A lone tryptophan stands out in this binding site, which is made mostly of strands and belongs to a carbohydrate porin from an unclassified Vibrio. The sequence shown may be just one domain of that protein.

Target: GGGTKGGDEFYKTTLGRLGNEFDTYSEIGLGQELFNADGRSMYFESMFEMSSDGNLESENSKDDSANFGIKQLNVQAKGYIPSSPDAVIWAGKRFYQRHDIHIIDTKYWNISGYGVGIENIKLNTGAISAAVIRADNELAEWDDTGNKTSYGDLNTYFLDLRYAGFSPWEGSWTEFGVDYAMVNPTDEQEDAAENFDNGLMLTAELSQSFSLGYNKFVLQYMD

Starting design, an 89-residue minibinder: FELLFNIVKEIGIKDGLRIIYVNEFLEGGKLYFLVIIIEIRKMKSGKKNVFIVIYVSPDHPELVKKAKETMEELKEIFKEYKIFDKIVQ

A model of the two together, with the target as the first chain:
């Protein structure tokens, strides 16, 4: 295929209002293959979010607001590493290999943000991924009575290394990861807050599938 | 659940540890779940607390009973800590 274009993949995730005419929530994802030739490909991905929220049944609209966010904006390249043709080099803003417990809407491994990385470097079993990602997280402290003080967003760079896909027995899946967080506080945050530092997180996960369900076990250690 | 208890005993209790267990299954065409999250945190005062949250399908009485029994067993394991526990249905 001598073309620069393998085809437009266009998909859309829509979550409309359910029983509440004042709440609007939309996510629109657009993906497009930019180039695919000679065993090499490039893919552009974006996702935008728009929401209007603030009150449920209120006739007084002081809480009405519209929010716009860029959730993803990245490029992914495959086939550019000769020894690992399935490996993906990527750059941009991305939901990077997020892990959650879908039924309770809880994310336990999420370092999404702007970054660069290489993923899916396949070994004899499983695959390695590595990334550097910048994300801003709230810097906050809780006192002994449960009161929260927030010092705004803390600039944080993450070094992430993962190994996934080892299946020691039928129906199993394992993943392991190391995350090192490097914080870059403002002078105001350094002066005001006491509870920030570079951090290390280790994650180990084992999933076991059955015909009618699954079990998952996750162990995380944060230093 | 015995695997969870054995792992807690073998790894030991350390500051900064989080343990998650998920059981999700279909029964009679309906999805049911039990999720256990255990987190050991060092508070601002330097004290160590254990947070135990169990999420369980409210319309499965046997599973709800299992969640309550499991919470009591976990509280016994961590009895020397200040425990914050919650069962969410």
């Amino acid at each position: 295929g001598g073309g620069t274009k393998g085809g437009d993949e266009f998909y859309k995730t829509t979550l409309g209002r359910l029983g509440n005419e004042f709440d609007t929530y939309s996510e629109i994802g657009l993906g497009q293959e930019l180039f695919n030739a000679d065993g090499r490909s490039m893919y552009f991905e974006s996702m935008f979010e728009m929401s209007s929220d603030g009150n449920l049944e209120s006739e007084n609209s002081k809480d009405d607001s519209a929010n716009f966010g860029i959730k993803q904006l990245n490029v992914q390249a495959k086939g550019y590493i000769p020894s690992s043709p399935d490996a993906v080099i990527w750059a941009g803003k991305r939901f990077y290999q997020r892990h959650d417990i879908h039924i309770i809407d809880t994310k336990y491994w999420n370092i999404s943000g702007y970054g660069v990385g290489i993923e899916n470097i396949k070994l004899n079993t499983g695959a390695i991924s590595a990334a550097v990602i910048r994300a801003d997280n709230e810097l906050a402290e809780w006192d002994d009575t449960g009161n929260k003080t927030s010092y705004g967003d803390l600039n944080t760079y993450f070094l992430d290394l993962r190994y996934a896909g080892f299946s020691p027995w039928e129906g199993s899946w394992t993943e392991f990861g190391v995350d090192y967080a490097m914080v870059n506080p403002t002078d105001e945050q350094e002066d005001a807050a006491e509870n920030f530092d570079n951090g290390l997180m280790l994650t180990a996960e084992l999933s076991q599938s059955f015909s009618l369900g699954y079990n998952k076990f996750v162990l995380q250690y944060m230093d | 659940f015995e695997l969870l208890f054995n792992i807690v005993k073998e790894i030991g209790i350390k500051d900064g540890l989080r343990i998650i267990y998920v059981n999700e299954f279909l029964e009679g065409g309906k999805l049911y779940f039990l999720v256990i999250i255990i987190e050991i945190r060092k508070m601002k005062s330097g004290k160590k607390n254990v947070f135990i949250v169990i999420y369980v399908s409210p319309d499965h009485p046997e599973l709800v009973k299992k969640a309550k029994e499991t919470m009591e067993e976990l509280k016994e394991i961590f009895k020397e800590y200040k425990i914050f526990d919650k069962i969410v249905q």

All structures here are computed, and every verdict on binding is a prediction drawn from the modelled interface, not a measurement.

The binder's first strand pairs with the target's backbone between L212 and M222. Along it, binder I20 and V22 rest against target side chains, including Y108 and I101. Each mutant is compared with the best design so far, and its mutation is carried forward only if it ranks higher.

## Mutant 1: K44->H

What does K44->H do in a binder loop?

Prediction: Computed binding stays about level. The lysine only grazes target W142 and N195, whereas histidine hydrogen-bonds to N195. Binder N23 also gains a hydrogen bond to the backbone of target Y214. Polar groups on an exposed loop can bond equally well to water, which may explain the lack of benefit.

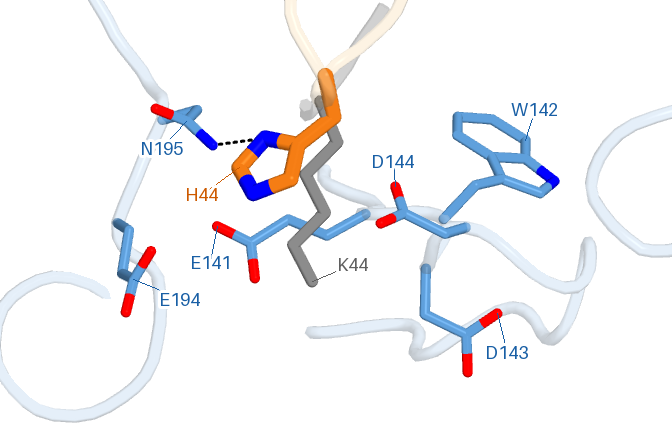
K44->H near target W142 and N195, with the old side chain gray, the new one orange and target residues blue. In every panel, a dashed line is a polar contact in that particular model; the description keeps to bonds found in a majority of the models.

## Mutant 2: Y21->S

How does Y21->S fare on the binder's first strand?

Prediction: The ranking hardly moves. Tyrosine lies against target N215 and hydrogen-bonds to it, while the short serine just brushes K216 and F217. Hydrogen bonds from binder N23 to target N215 and binder E24 to target Y214 also disappear, so this polar cluster seems dispensable.

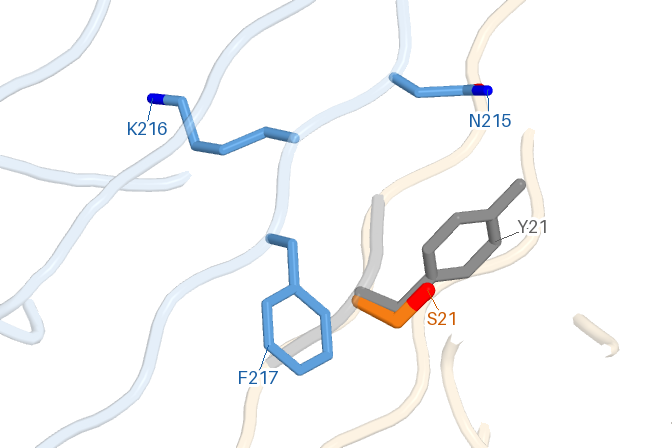
Y21->S beside target N215, K216 and F217.

## Mutant 3: L26->F

What follows from L26->F, farther along that strand?

Prediction: Predicted affinity holds steady. Both residues make the same backbone hydrogen bond with target L212, and the aromatic ring adds no packing. The contact here needs only main-chain atoms.

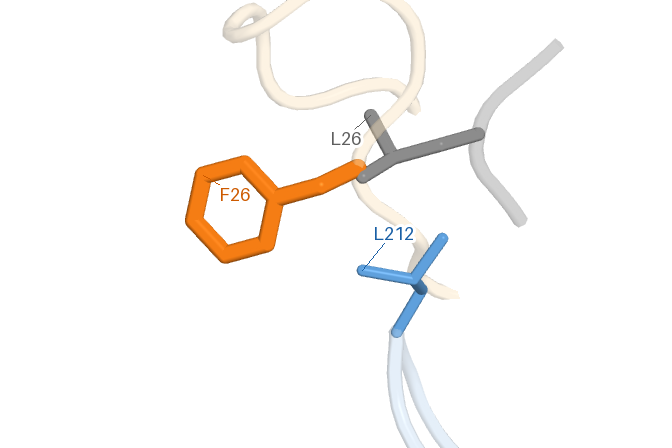
L26->F next to target L212.

## Mutant 4: E24->Y

How does the first strand respond to E24->Y?

Prediction: This mutant ranks about the same. Tyrosine keeps the backbone bond and packing with target Y214, gives up glutamate's other hydrogen bond to it, and reaches target I103. The pose shifts, bringing binder L26 against target L212. However, binder Y21 and N23 lose their bonds to target N215, and binder V22 leaves target Y214. Gains and losses plausibly cancel.

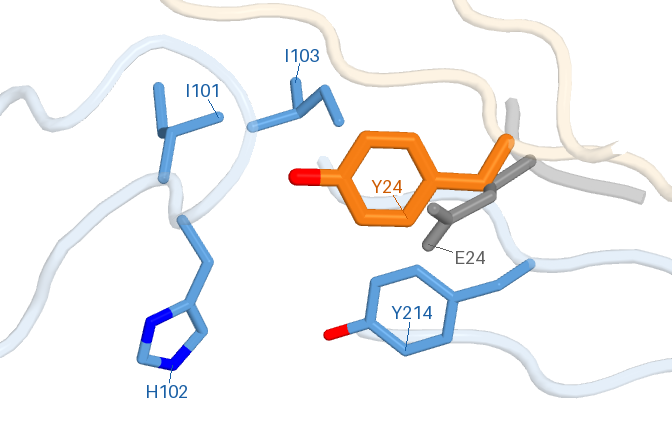
E24->Y among target I101, H102, I103 and Y214.

## Mutant 5: L26->M

Back at binder position 26, what comes of L26->M?

Prediction: Modelled binding is essentially unchanged. Flexible methionine keeps the backbone bond to target L212 and also nestles against that residue. Since leucine, phenylalanine and methionine rank alike, the shape of this nonpolar side chain appears to matter little.

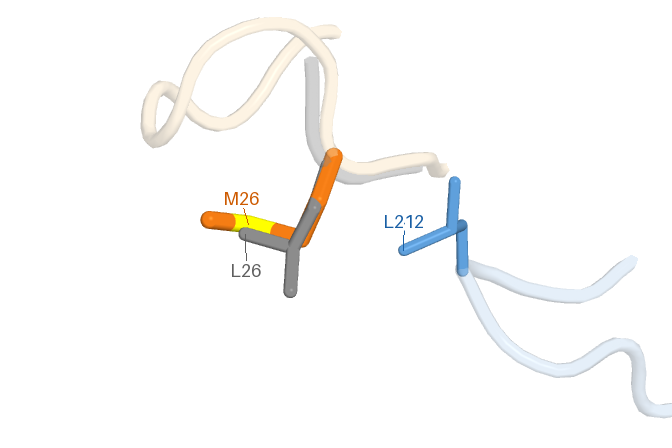
L26->M next to target L212.

## Mutant 6: D15->E

What happens with D15->E, in the loop before the binder's first strand?

Prediction: Computed binding goes neither up nor down. Glutamate carries the same charge on a longer arm, yet like aspartate it only skims target Y221 and M222. Binder N23 picks up a bond to the backbone of target Y214, without evident benefit.

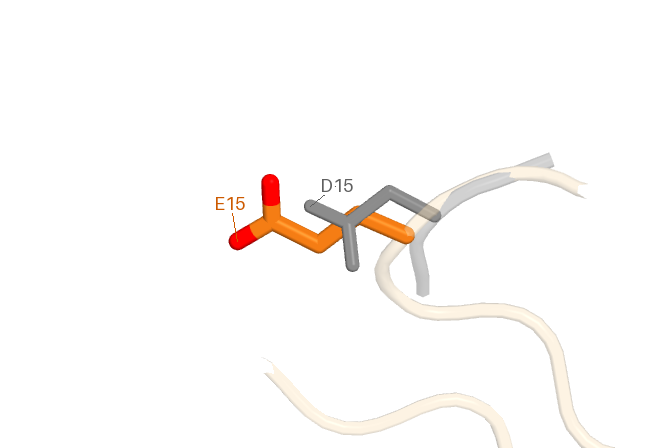
D15->E, with no target residue near enough to be drawn.

## Mutant 7: L31->Y

On the binder's second strand, what does L31->Y bring?

Prediction: The mutant ranks level with the best design so far. Leucine makes glancing contact with target I103, and the more polar tyrosine has no lasting partner. In the shifted pose, binder I20 meets target I101, binder E24 meets target I103, and binder N23 bonds to the target Y214 backbone. Binder R18 stops packing against target Q220. The interface is rearranged for no apparent gain.

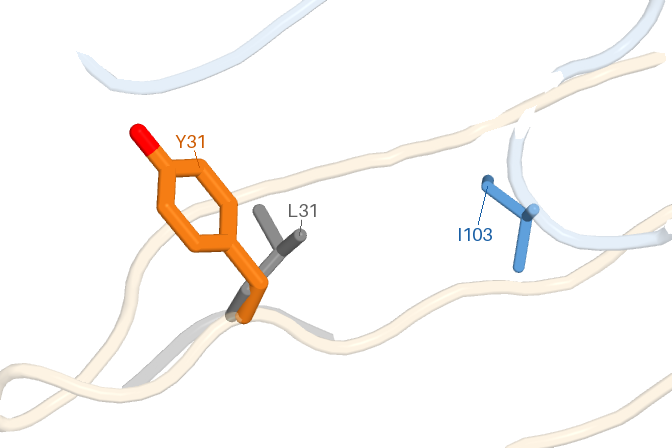
L31->Y near target I103.

## Mutant 8: K44->N

Returning to binder position 44, what is the effect of K44->N?

Prediction: Predicted affinity stays much as it was. Where lysine hardly reaches the target, asparagine hydrogen-bonds to the W142 backbone and sits against W142 and D143. Binder L26 also settles onto target L212. As with histidine, a closer polar contact from this loop does not lift the ranking.

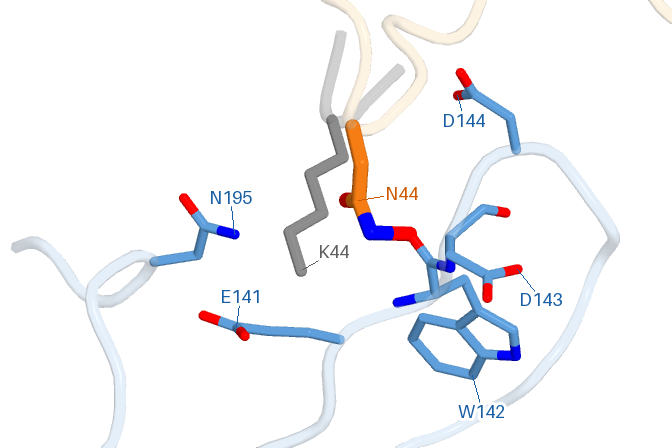
K44->N near target W142, D143 and N195.

## Mutant 9: F33->N

What does F33->N mean for the binder's second strand?

Prediction: Binding is predicted to remain similar. The small amide still contacts target I103, as the phenyl ring does. Binder I20, L26 and K44 gain packing with target I101, L212 and D143, respectively, while binder E24 loses a hydrogen bond to target Y214. A ring would normally suit isoleucine better, so the added packing may be compensating.

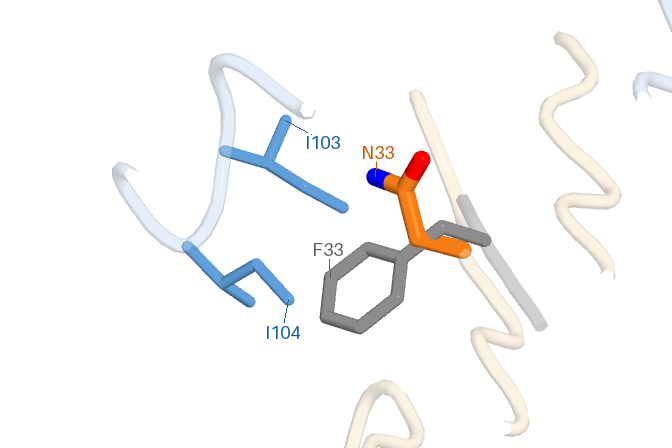
F33->N beside target I103 and I104.

## Mutant 10: Y21->E

How does Y21->E play out on the binder's first strand?

Prediction: It ranks no better and no worse. Glutamate abandons tyrosine's contacts with target N215 and leans on target F217. Binder K44 gains packing with target E141 and a backbone bond with W142, while binder V22 and E24 lose packing and a hydrogen bond, respectively, with target Y214. Together with the serine mutant, this suggests that position 21 needs no ring.

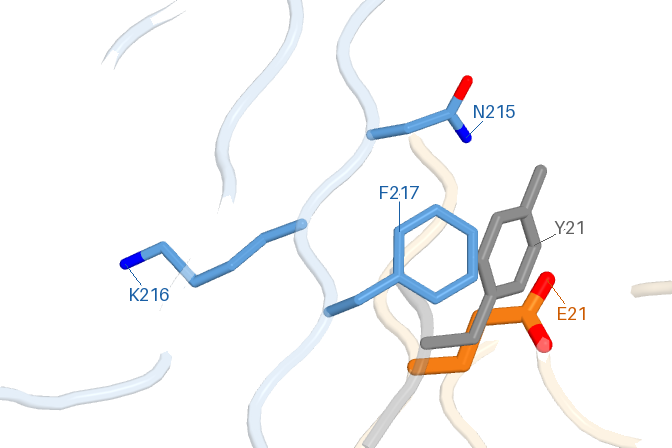
Y21->E beside target N215, K216 and F217.

## Mutant 11: K9->H

What results from K9->H, in a loop near the binder's N-terminus?

Prediction: Predicted affinity rises, and H9 is carried forward in the new best design so far. Neither lysine nor histidine contacts the target consistently in these models. The pose shifts, however, placing binder M43 against target W142 and D143, and binder K44 against target E141. Replacing a long, charged side chain with a compact, mostly neutral one may let the binder settle differently, but no direct contact explains the gain.

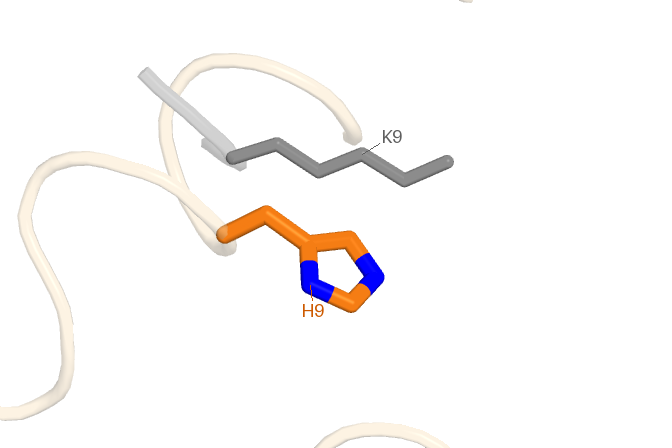
K9->H, with no target residue close enough to be shown.

## Mutant 12: F84->L

With H9 in place, how does F84->L fare on the binder's fourth strand?

Prediction: Computed binding shows no real change. Phenylalanine rests on target T145, and the smaller leucine loses that contact. The newly acquired packing of binder M43 and K44 vanishes too, while binder N23 bonds to the target Y214 backbone. That packing is therefore unlikely to be the whole reason H9 helps.

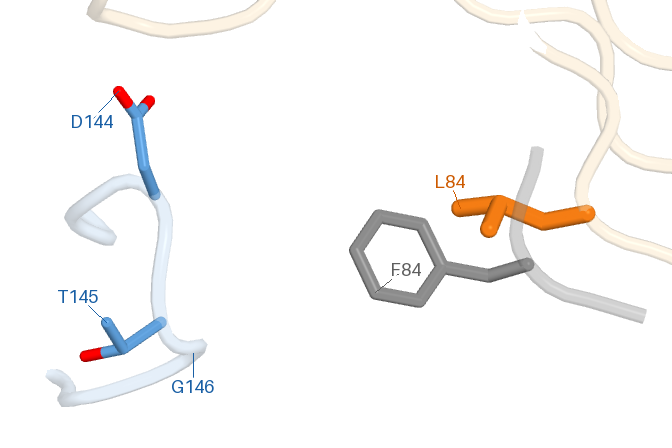
F84->L near target D144, T145 and G146.

## Mutant 13: R18->Y

What does R18->Y do early in the binder's first strand?

Prediction: The ranking stays about even. Arginine hydrogen-bonds to target Q220 and the Y108 backbone. Tyrosine gives up those bonds but retains backbone pairing and packing with Q220, and reaches target K12. As the pose shifts, binder F51 meets target F10 and binder N23 bonds to the target Y214 backbone, while binder M43, K44 and F84 leave target W142, E141 and T145. The preserved strand pairing may be why the swap is tolerated.

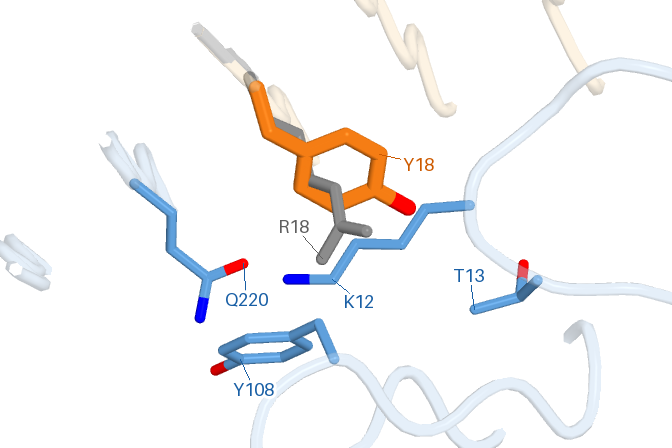
R18->Y near target K12, Y108 and Q220, with the old binder overlaid on the new pose.

## Mutant 14: N6->P

What is the outcome of N6->P, in the binder's N-terminal loop?

Prediction: This mutation is predicted to improve binding, so P6 joins H9 in the best design so far. Neither asparagine nor proline has a stable target contact. The pose shifts, with binder I13 coming to rest on target M222 and binder M43 leaving target D143. Proline restricts the backbone and may steer the loop into a more favorable path, though the contacts cannot establish that.

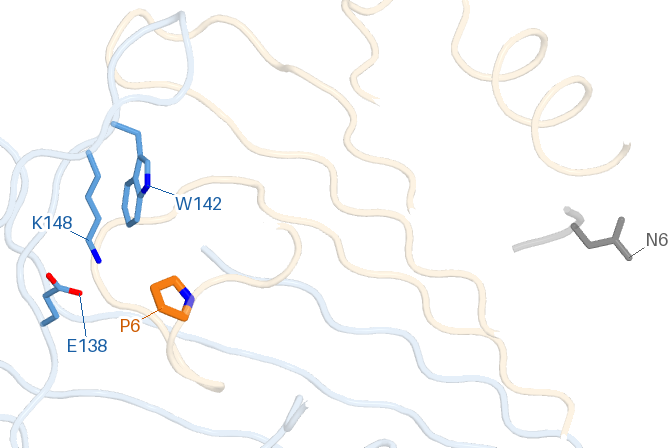
N6->P near target E138, W142 and K148, with the old binder overlaid on the new pose.

## Mutant 15: I7->M

One residue along the binder, what comes of I7->M?

Prediction: Predicted affinity neither rises nor falls appreciably. I7, which lies on target F217 in the starting design, by now has no regular partner. The longer methionine only brushes target N110 and M201, probably too lightly to bury much surface. Binder K82 gains a hydrogen bond to the target D144 backbone.

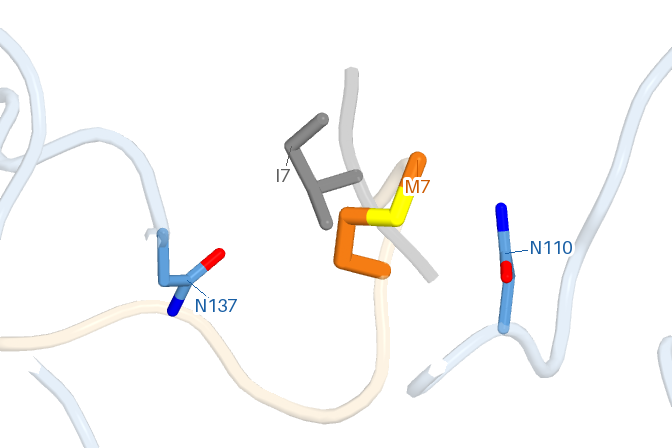
I7->M near target N110 and N137.

## Mutant 16: K14->A

How does the same binder loop take K14->A?

Prediction: The mutant ranks about equal. Lysine forms a salt bridge with target D197, whereas alanine merely grazes target M222. Binder I13 and D15 also lose their packing and backbone bond, respectively, with M222. In exchange, binder H9 and G12 make backbone hydrogen bonds to target N137 and D197, and binder E10 meets target W142. The loop seems able to offset the missing charge with other contacts.

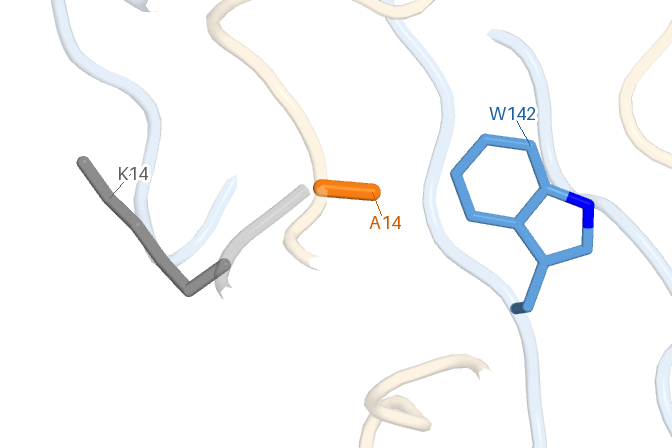
K14->A and target W142, with the old binder overlaid on the new pose.

## Mutant 17: D15->L

Revisiting binder position 15, what follows from D15->L?

Prediction: Modelled binding remains about the same. Aspartate now hydrogen-bonds to target Y221 and pairs with the M222 backbone, but sits near the like charge of D223. Leucine removes both the bonds and the likely repulsion, making only faint contact with M222 and D223. The pose shifts: binder I7, E10 and I11 meet target M201, W142 and L139, while binder I13 leaves target M222. These changes may balance out.

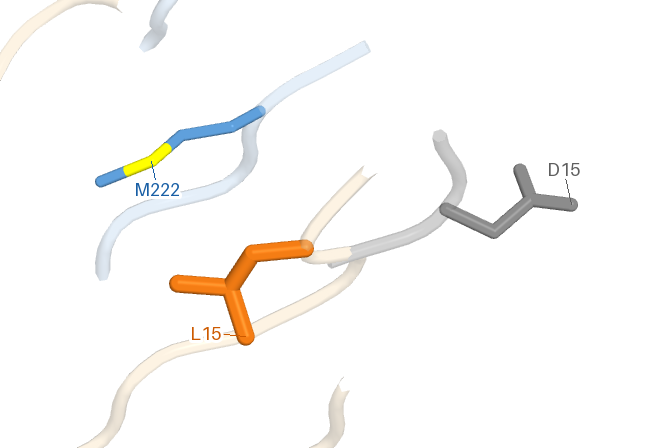
D15->L near target M222, with the old binder overlaid on the new pose.

## What this target wants

The best design overall carries K9->H and N6->P. It ranks better than the start, and its interface is predicted with confidence.

Final design: FELLFPIVHEIGIKDGLRIIYVNEFLEGGKLYFLVIIIEIRKMKSGKKNVFIVIYVSPDHPELVKKAKETMEELKEIFKEYKIFDKIVQ

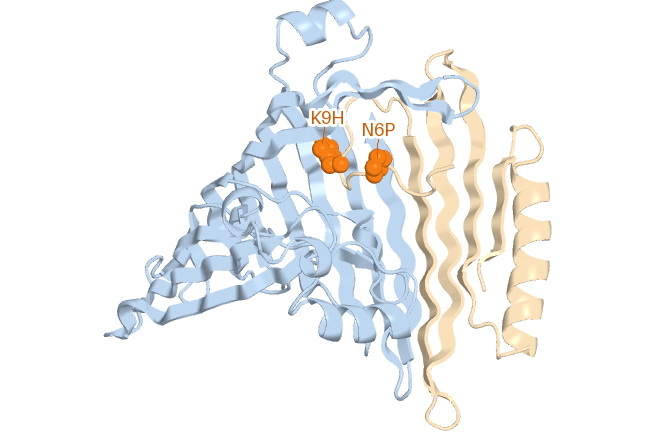
The whole final complex, with the target pale blue, the binder pale orange and the side chains that differ from the start as orange spheres.

The predictions favor a binder that pairs a strand with the target's own. Binder positions 16, 18, 20, 22, 24 and 26 make backbone hydrogen bonds with target M222, Q220, V218, K216, Y214 and L212. Nonpolar side chains line this pairing: binder L17 and I19 cover target L219, while I20 and V22 share target I101. Those four are never mutated here, so the case for keeping them hydrophobic rests on their contacts.

Both predicted gains come from the N-terminal loop, with proline at position 6 and histidine at 9. In the final model, binder H9 does reach the target, lying against I111, F158 and M201. Binder I11 fits against target L154, A181 and V183, and binder I13 against M222. This largely nonpolar surface appears to suit a constrained loop with mostly uncharged side chains facing it.

Binder positions 18, 21, 24, 26, 33 and 44 tolerate the substitutions tried. No mutant is predicted to impair binding, so what to avoid is an inference: breaking the strand pairing, putting charge against the nonpolar patches, or counting on an extra hydrogen bond at the rim to raise predicted affinity.